# Nanobody substitutions against Macrococcus ribonuclease H

Target, ribonuclease H from Macrococcus: MAQIFIDASTKQNPLHSACGIILKLDDKTIEYGEYLGAVDNHIAEWQSLIIGMKLALANDCKTLLIKSDAKIVVDSIDKNYVKQSLFKPYLQEYLQLKPNFDLIIINWIPRHQNKHADTIARRTLQRYL

Starting nanobody (VHH): QVQLVESGGGVVQPGRSLRLSCAASGFTLSQDSMGWYRQAPGKQRELVASIGALADFTNYADSVKGRFTISRDNSKNTMYLQMNSLKPEDTAVYYCARYRSFVTESDDGSDYWGQGTQVTVSS

Predicted structure:
Amino acid sequence: MAQIFIDASTKQNPLHSACGIILKLDDKTIEYGEYLGAVDNHIAEWQSLIIGMKLALANDCKTLLIKSDAKIVVDSIDKNYVKQSLFKPYLQEYLQLKPNFDLIIINWIPRHQNKHADTIARRTLQRYL
Amino acid sequence: QVQLVESGGGVVQPGRSLRLSCAASGFTLSQDSMGWYRQAPGKQRELVASIGALADFTNYADSVKGRFTISRDNSKNTMYLQMNSLKPEDTAVYYCARYRSFVTESDDGSDYWGQGTQVTVSS
């Protein structure tokens, strides 16, 4: 079962974000970072989830364990609901991508268990400063 | 060898449109985050628009939102910036930029910039 750790890093004044993603496969670990532009931390976490799922699909993952320290994102997926209309497109994209997997599980983890993804996100952001 | 070549700049009247192009060679631009930056005289360089690699998420500076559109055409290995309703404050040198999205142990994380194209908006 592939494991994926997702995180985002956001800097204020000016606002910039990047994602950091660690995809653990049976035979290798892929480190991936992407600059997200001037989006806030909540949008960045949602975008990082979608990017992570697309990275997993590009690596032919049929089963995926997603680990995120963004509790609002994890809870929204568990409820199949977002309060803010700004987040609805990301939940819809998650639901559209989900059928491409045989099994997908999302777990909340504390920030200290997500240090590798955080490092990739911060490194990615630093390249654009 | 990696190259980015901007084109489509020029002198236009306020309210008109221009389309900038960024032709890429030596790499497949659909695999990387790409951006347009601009630098006006006496100002610092600013990010105008960006497009992501895997999800194609786009982002715009507040000053251009609703007027500018970033896109890419993978069949031509080219990125575009459509600039509508141009204003004098849009006068700047515009640069396209590539930002490597993959980070592996062997990846040095190189970024690349074009030479720039001048856009001048005046009466």

The site spans the target strand from Thr29 to Gly37, the loop after it, and helical patches around Ile50 and Tyr128. The nanobody starts with CDR2 against the first patch, CDR3 against the second, and both on the strand. Numbering is sequential along each chain.

All structures and outcomes here are computed predictions, so real binding may differ.

## L54Y/N59S

When L54Y/N59S is introduced, the predicted complex is about as tight as before, and the starting design remains the current lead. Binder Tyr54 keeps leucine's contacts with target Tyr32 and Leu55, trading Ile51 for Lys54. The shorter Ser59 rests on target Gly37, giving up asparagine's hydrogen bond to the Leu36 backbone.

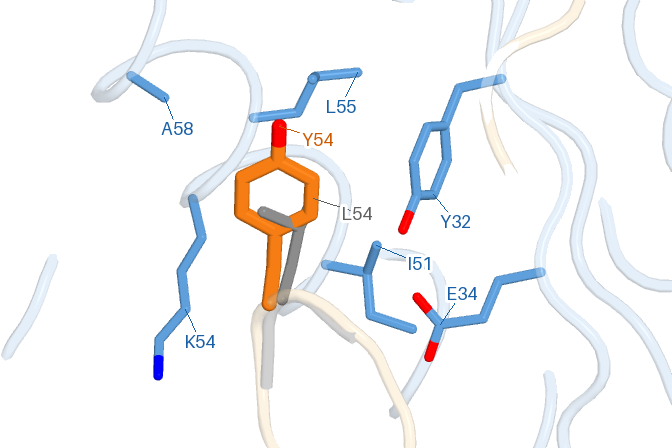
L54Y near target Tyr32, Lys54 and Leu55, with the old side chain gray, the new one orange and target residues blue. Dashes in these pictures mark polar contacts in a single prediction; the text follows the consensus of the predictions, so the two can differ.

## R100P/D111P

With R100P/D111P in place, predicted binding is stronger, and this variant becomes the current lead. Both CDR3 prolines lie against target Tyr128, whereas Asp111 only grazed Arg127. The backbone hydrogen bond from binder position 100 moves from target Arg127 to Tyr128. Proline rings may suit the aromatic surface and stiffen the loop.

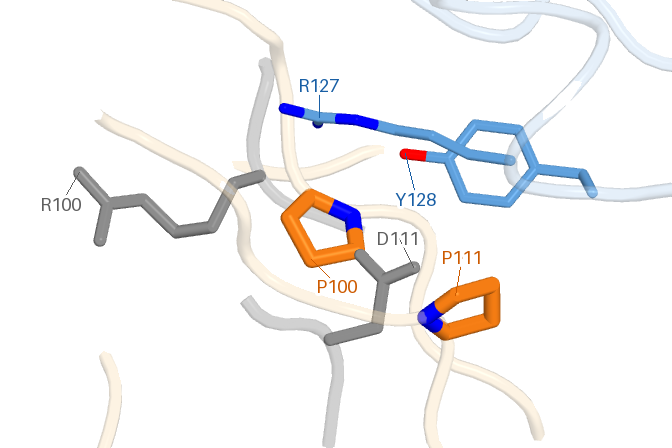
R100P/D111P beside target Arg127 and Tyr128.

## A53L/S101I

For A53L/S101I, we'd expect far weaker binding than the current lead's. Binder Ala53 contacts target Glu34 in the lead, and Ser101 hydrogen-bonds to target Tyr32. The variant cannot be placed reliably, so there are no new contacts to explain the drop.

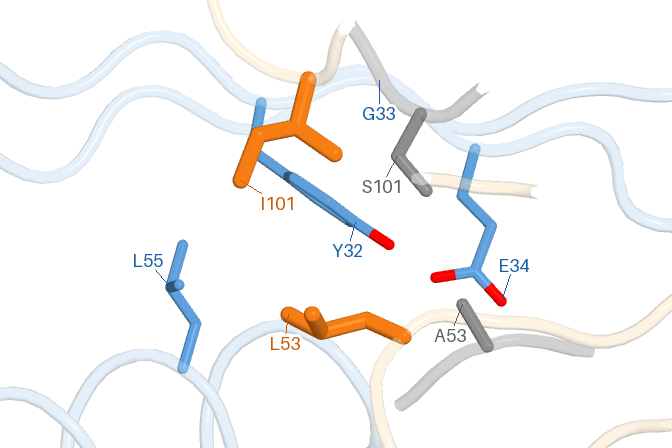
A53L/S101I near target Tyr32 and Glu34.

## S33A/N59R

Introducing S33A/N59R makes the modelled complex much weaker. In CDR1, Ala33 lacks the hydroxyl that bonded to the target's Tyr35 backbone. Binder Arg59 keeps the bond to target Leu36 and reaches Gln47, but the nanobody shifts and other CDR2 contacts with Glu34 are lost.

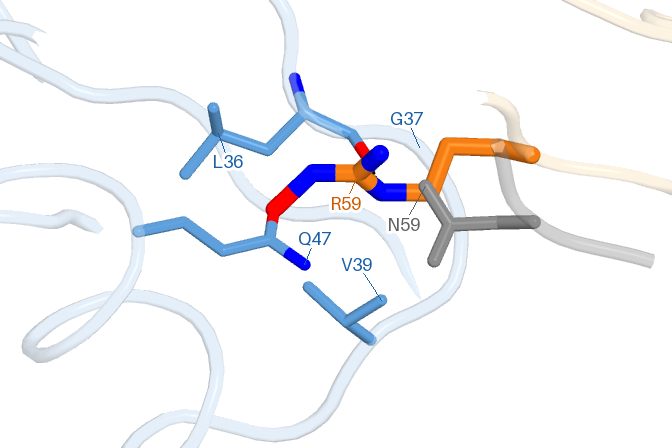
N59R among target Leu36, Gly37, Val39 and Gln47.

## Y99L/S101T

With Y99L/S101T, predicted binding is weaker than for the current lead. Binder Tyr99 spans target Tyr35 and Tyr128, while leucine reaches only Tyr128. Thr101 still touches target Tyr32 but loses serine's hydrogen bond. Either loss could contribute.

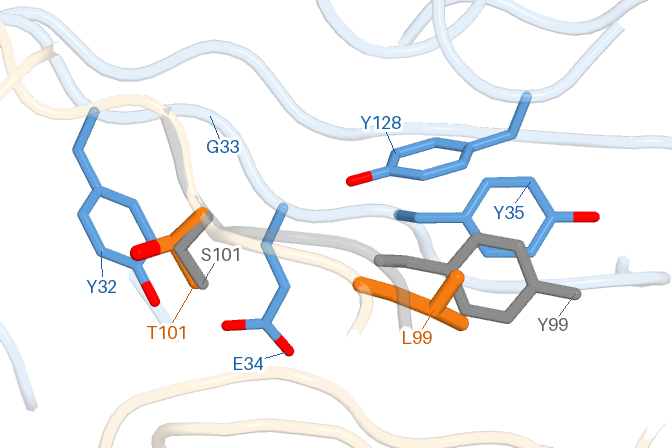
Y99L/S101T with target Tyr32, Tyr35 and Tyr128.

## A55W/F102M

The A55W/F102M variant is expected to bind far more weakly. In CDR2, Trp55 adds target Ile50, Tyr90 and Glu93 to alanine's Lys54 contact. In CDR3, Met102 rests on target Tyr32, losing phenylalanine's Ile120 packing and backbone bond to Gly33. Wider contact at one position evidently does not ensure a better overall fit.

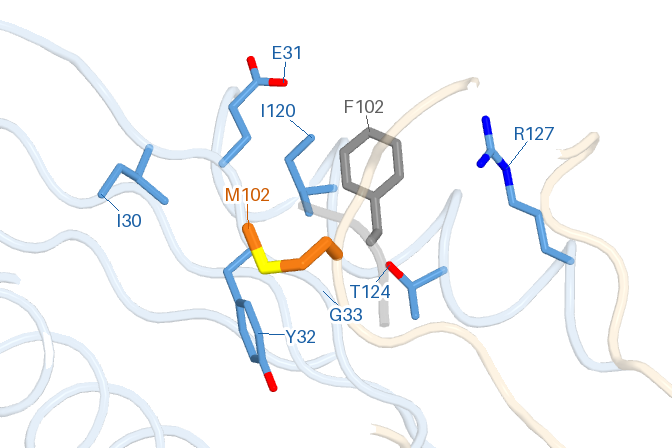
F102M near target Tyr32, Gly33 and Ile120.

## A55D/N59S/S101R

When A55D/N59S/S101R is introduced, the predicted complex is far weaker. The original binder residues touch target Lys54, Val39 and Tyr32, respectively. Two new charges may be hard to accommodate, but without a dependable pose the cause stays open.

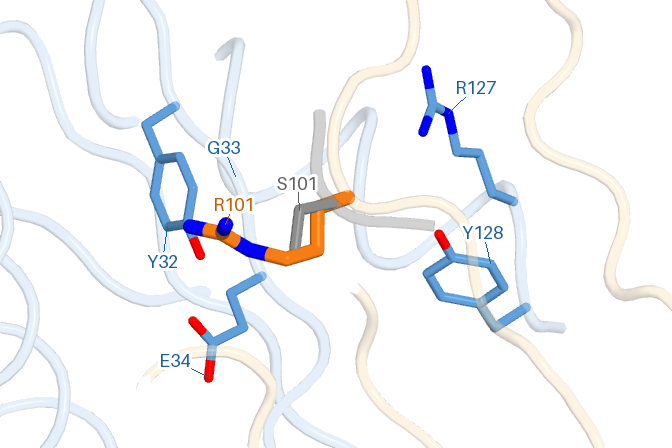
S101R near target Tyr32 and Glu34, with the variant laid onto the earlier design's pose.

## G52T/Y99F/T104S

With G52T/Y99F/T104S in place, computed binding is stronger, and all three substitutions carry forward. Binder Thr52 packs against target Leu36, where glycine had no side chain to offer. Phe99 still spans target Tyr35 and Tyr128, suggesting that the ring matters more than the hydroxyl. Binder position 104 stays peripheral, while Ser33 gains a hydrogen bond to target Glu34.

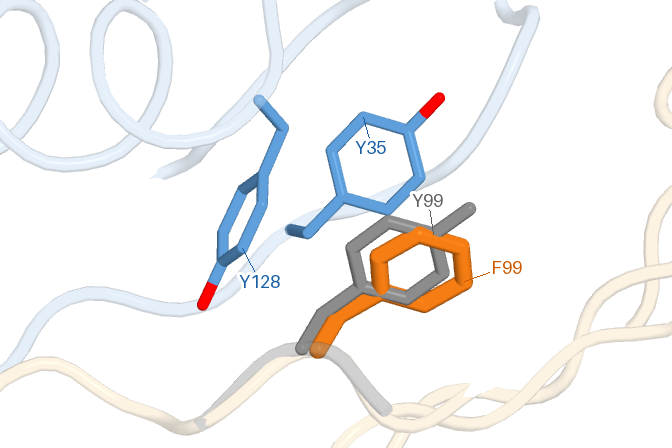
Y99F with target Tyr35 and Tyr128.

## S33K/F57I

For S33K/F57I, we'd expect much weaker binding than the current lead's. In the lead, binder Ser33 bonds to target Glu34 and Tyr35, and Phe57 nestles among target Gln47, Ile50, Ile51 and Tyr90. Lysine may crowd the strand and isoleucine may underfill the helical patch, though no reliable structure emerges to check either idea.

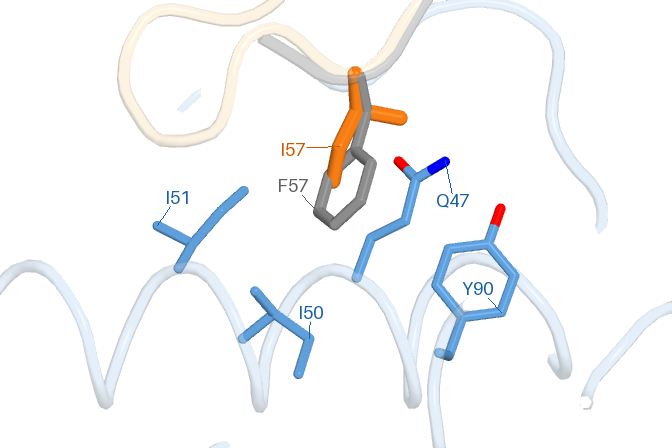
F57I near target Gln47, Ile50, Ile51 and Tyr90, with the variant laid onto the earlier design's pose.

## F102M/P111G

Introducing F102M/P111G leaves predicted binding about the same, so the current lead stays. Binder Met102 keeps the backbone bond to target Gly33 but sheds packing against Glu31, Ile120 and Arg123. Gly111 loses proline's contact with target Tyr128. The contacts do not explain why these losses cost so little.

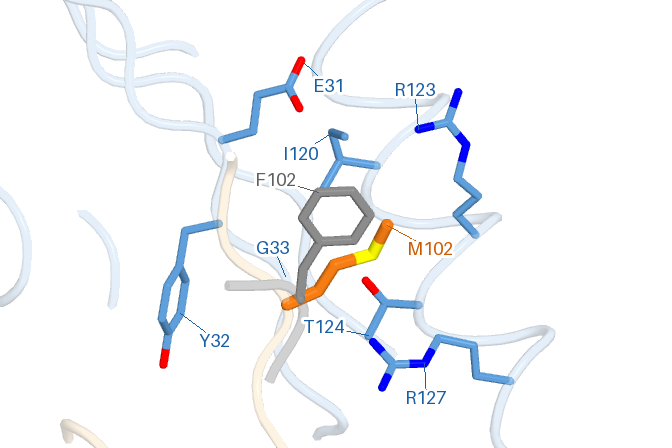
F102M beside target Gly33, Ile120 and Arg123.

## N59I/F99V

With N59I/F99V, modelled binding is far weaker. Binder Ile59 touches target Leu36 and Gly37, but its side chain cannot replace asparagine's hydrogen bond, which in this lead goes to the Ala38 backbone. Val99, like leucine earlier, holds target Tyr128 and loses Tyr35.

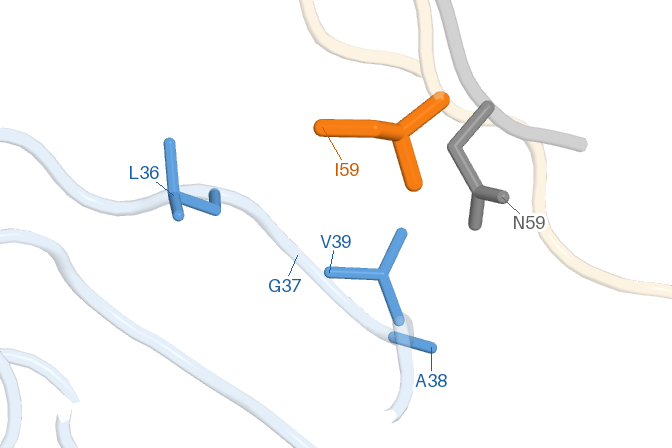
N59I along target Leu36, Gly37, Ala38 and Val39.

## F57R/F102Q

The F57R/F102Q variant is expected to bind much less well. Binder Arg57 only skims the helical patch that phenylalanine occupied, and Gln102 leaves target Gly33 and Ile120 for Ile30. The nanobody shifts and its Ser33 loses its strand bonds, suggesting that polar groups replace these rings poorly.

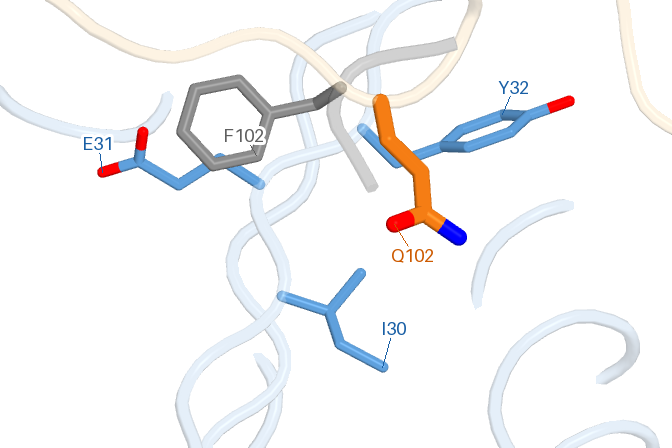
F102Q near target Ile30, Glu31 and Tyr32, with the old binder laid onto the new pose.

## F99W/P100V/V103L

When F99W/P100V/V103L is introduced, predicted affinity is essentially unchanged, and the current lead is kept. Binder Trp99 reaches both target Tyr35 and Tyr128, as the other aromatics do. Val100 loses proline's backbone bonds to target Arg127 and Tyr128, and Leu103 leaves target Tyr32, with no evident net cost.

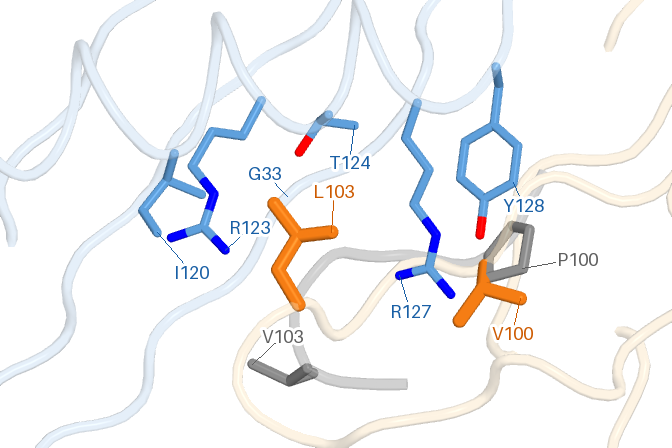
P100V/V103L near target Arg127 and Tyr128, with the old binder laid onto the new pose.

## F99G/S104H

With F99G/S104H in place, predicted binding is far weaker. Gly99 removes the binder's ring between target Tyr35 and Tyr128, and neighbouring Pro100 loses its bond to Tyr128. His104 gains a backbone bond to target Glu31, which apparently cannot compensate.

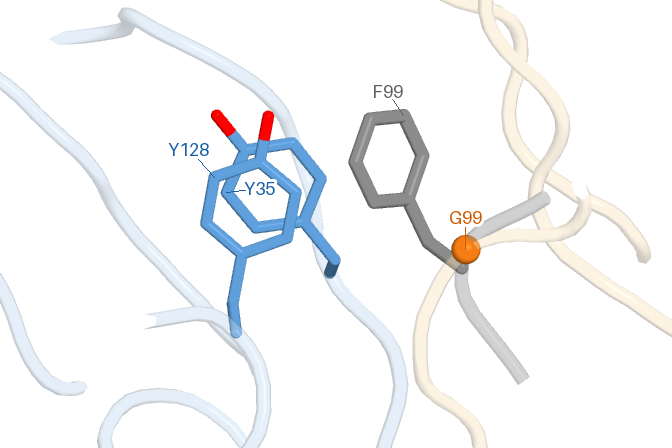
F99G with target Tyr35 and Tyr128.

## V103L/S104V/P111Q

For V103L/S104V/P111Q, we'd expect binding on par with the current lead, which stays. Binder Leu103 and Gln111 give up packing against target Tyr32 and Tyr128, respectively. Val104 gains a backbone hydrogen bond to target Arg127, perhaps offsetting those losses.

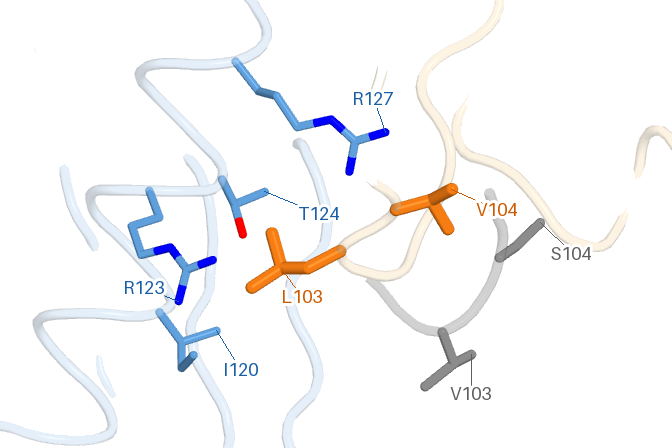
V103L/S104V near target Arg123 and Arg127, with the old binder laid onto the new pose.

## F102E/S104D

Introducing F102E/S104D weakens the modelled complex. Binder Glu102 merely brushes target Glu31 and Arg127, losing phenylalanine's packing and its backbone bond to Gly33, while Asp104 finds no lasting partner. A carboxylate probably suits the surface around target Ile120 and Glu31 poorly.

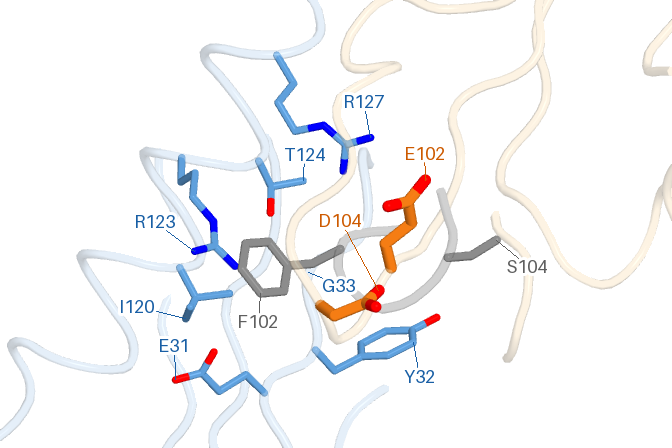
F102E/S104D near target Glu31, Ile120 and Arg127.

## A53L/S101I with Thr52, Phe99 and Ser104

With A53L/S101I added to the current lead, predicted binding is stronger, and both substitutions are kept. Binder Leu53 retains the backbone bond to target Glu34, and Ile101 covers Glu34 as well as Tyr32. Binder Ser50 and Asn59 gain hydrogen bonds to target Leu36 and Gln47, respectively. This same pair fared far worse before G52T/Y99F/T104S, so its effect appears to depend on the surrounding sequence.

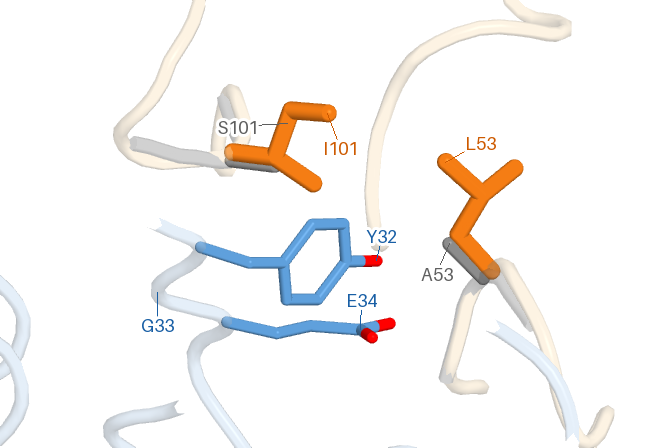
A53L/S101I along target Tyr32, Gly33 and Glu34.

## L53F/S110E

The L53F/S110E variant is expected to bind more strongly and becomes the current lead. Binder Phe53 keeps the backbone bond to target Glu34, and Glu110 grazes target Arg127, where serine had no stable contact. Binder Ser33 regains its bond to target Tyr35, and Phe102 adds packing against Tyr32. Charge attraction or better loop seating may help, though the direct contacts change little.

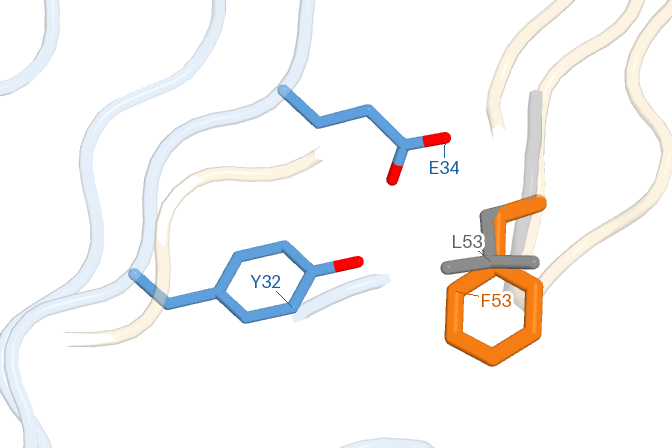
L53F beside target Tyr32 and Glu34.

## What the target wants from a binder

The best design carries G52T/A53F/Y99F/R100P/S101I/T104S/S110E/D111P and is predicted to bind far better than the starting nanobody, with a confidently modelled interface.

Final sequence: QVQLVESGGGVVQPGRSLRLSCAASGFTLSQDSMGWYRQAPGKQRELVASITFLADFTNYADSVKGRFTISRDNSKNTMYLQMNSLKPEDTAVYYCARFPIFVSESDDGEPYWGQGTQVTVSS

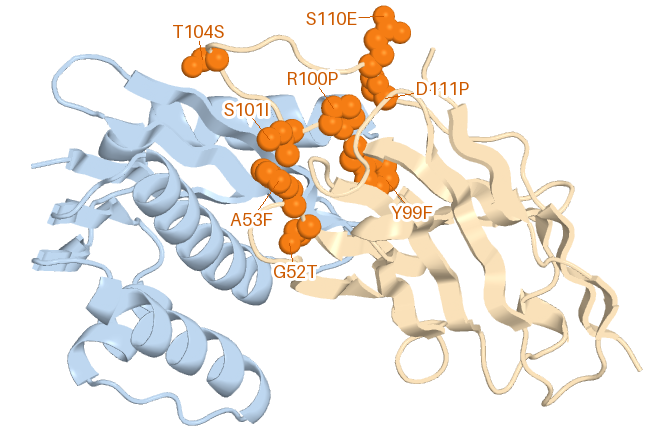
The whole final complex, with the target pale blue, the binder pale orange and side chains that differ from the start as orange spheres.

Because substitutions came in groups, preferences at single positions are inferences. The predictions favor an aromatic ring at binder position 99, bridging target Tyr35 and Tyr128, with Pro100 and Pro111 as useful but replaceable neighbours. They also favor Phe57 against target Ile50 and Tyr90, and a large nonpolar residue at 102 that keeps its backbone paired with target Gly33.

Along the target strand, the favored binder uses small polar side chains, Ser33 and Asn59, to bond to exposed backbone. Thr52 and, in the later sequence background, Ile101 add packing.

The predictions argue against nonaromatic residues at 99, polar or acidic ones at 102, arginine or isoleucine at 59, and replacing Ser33 or Phe57.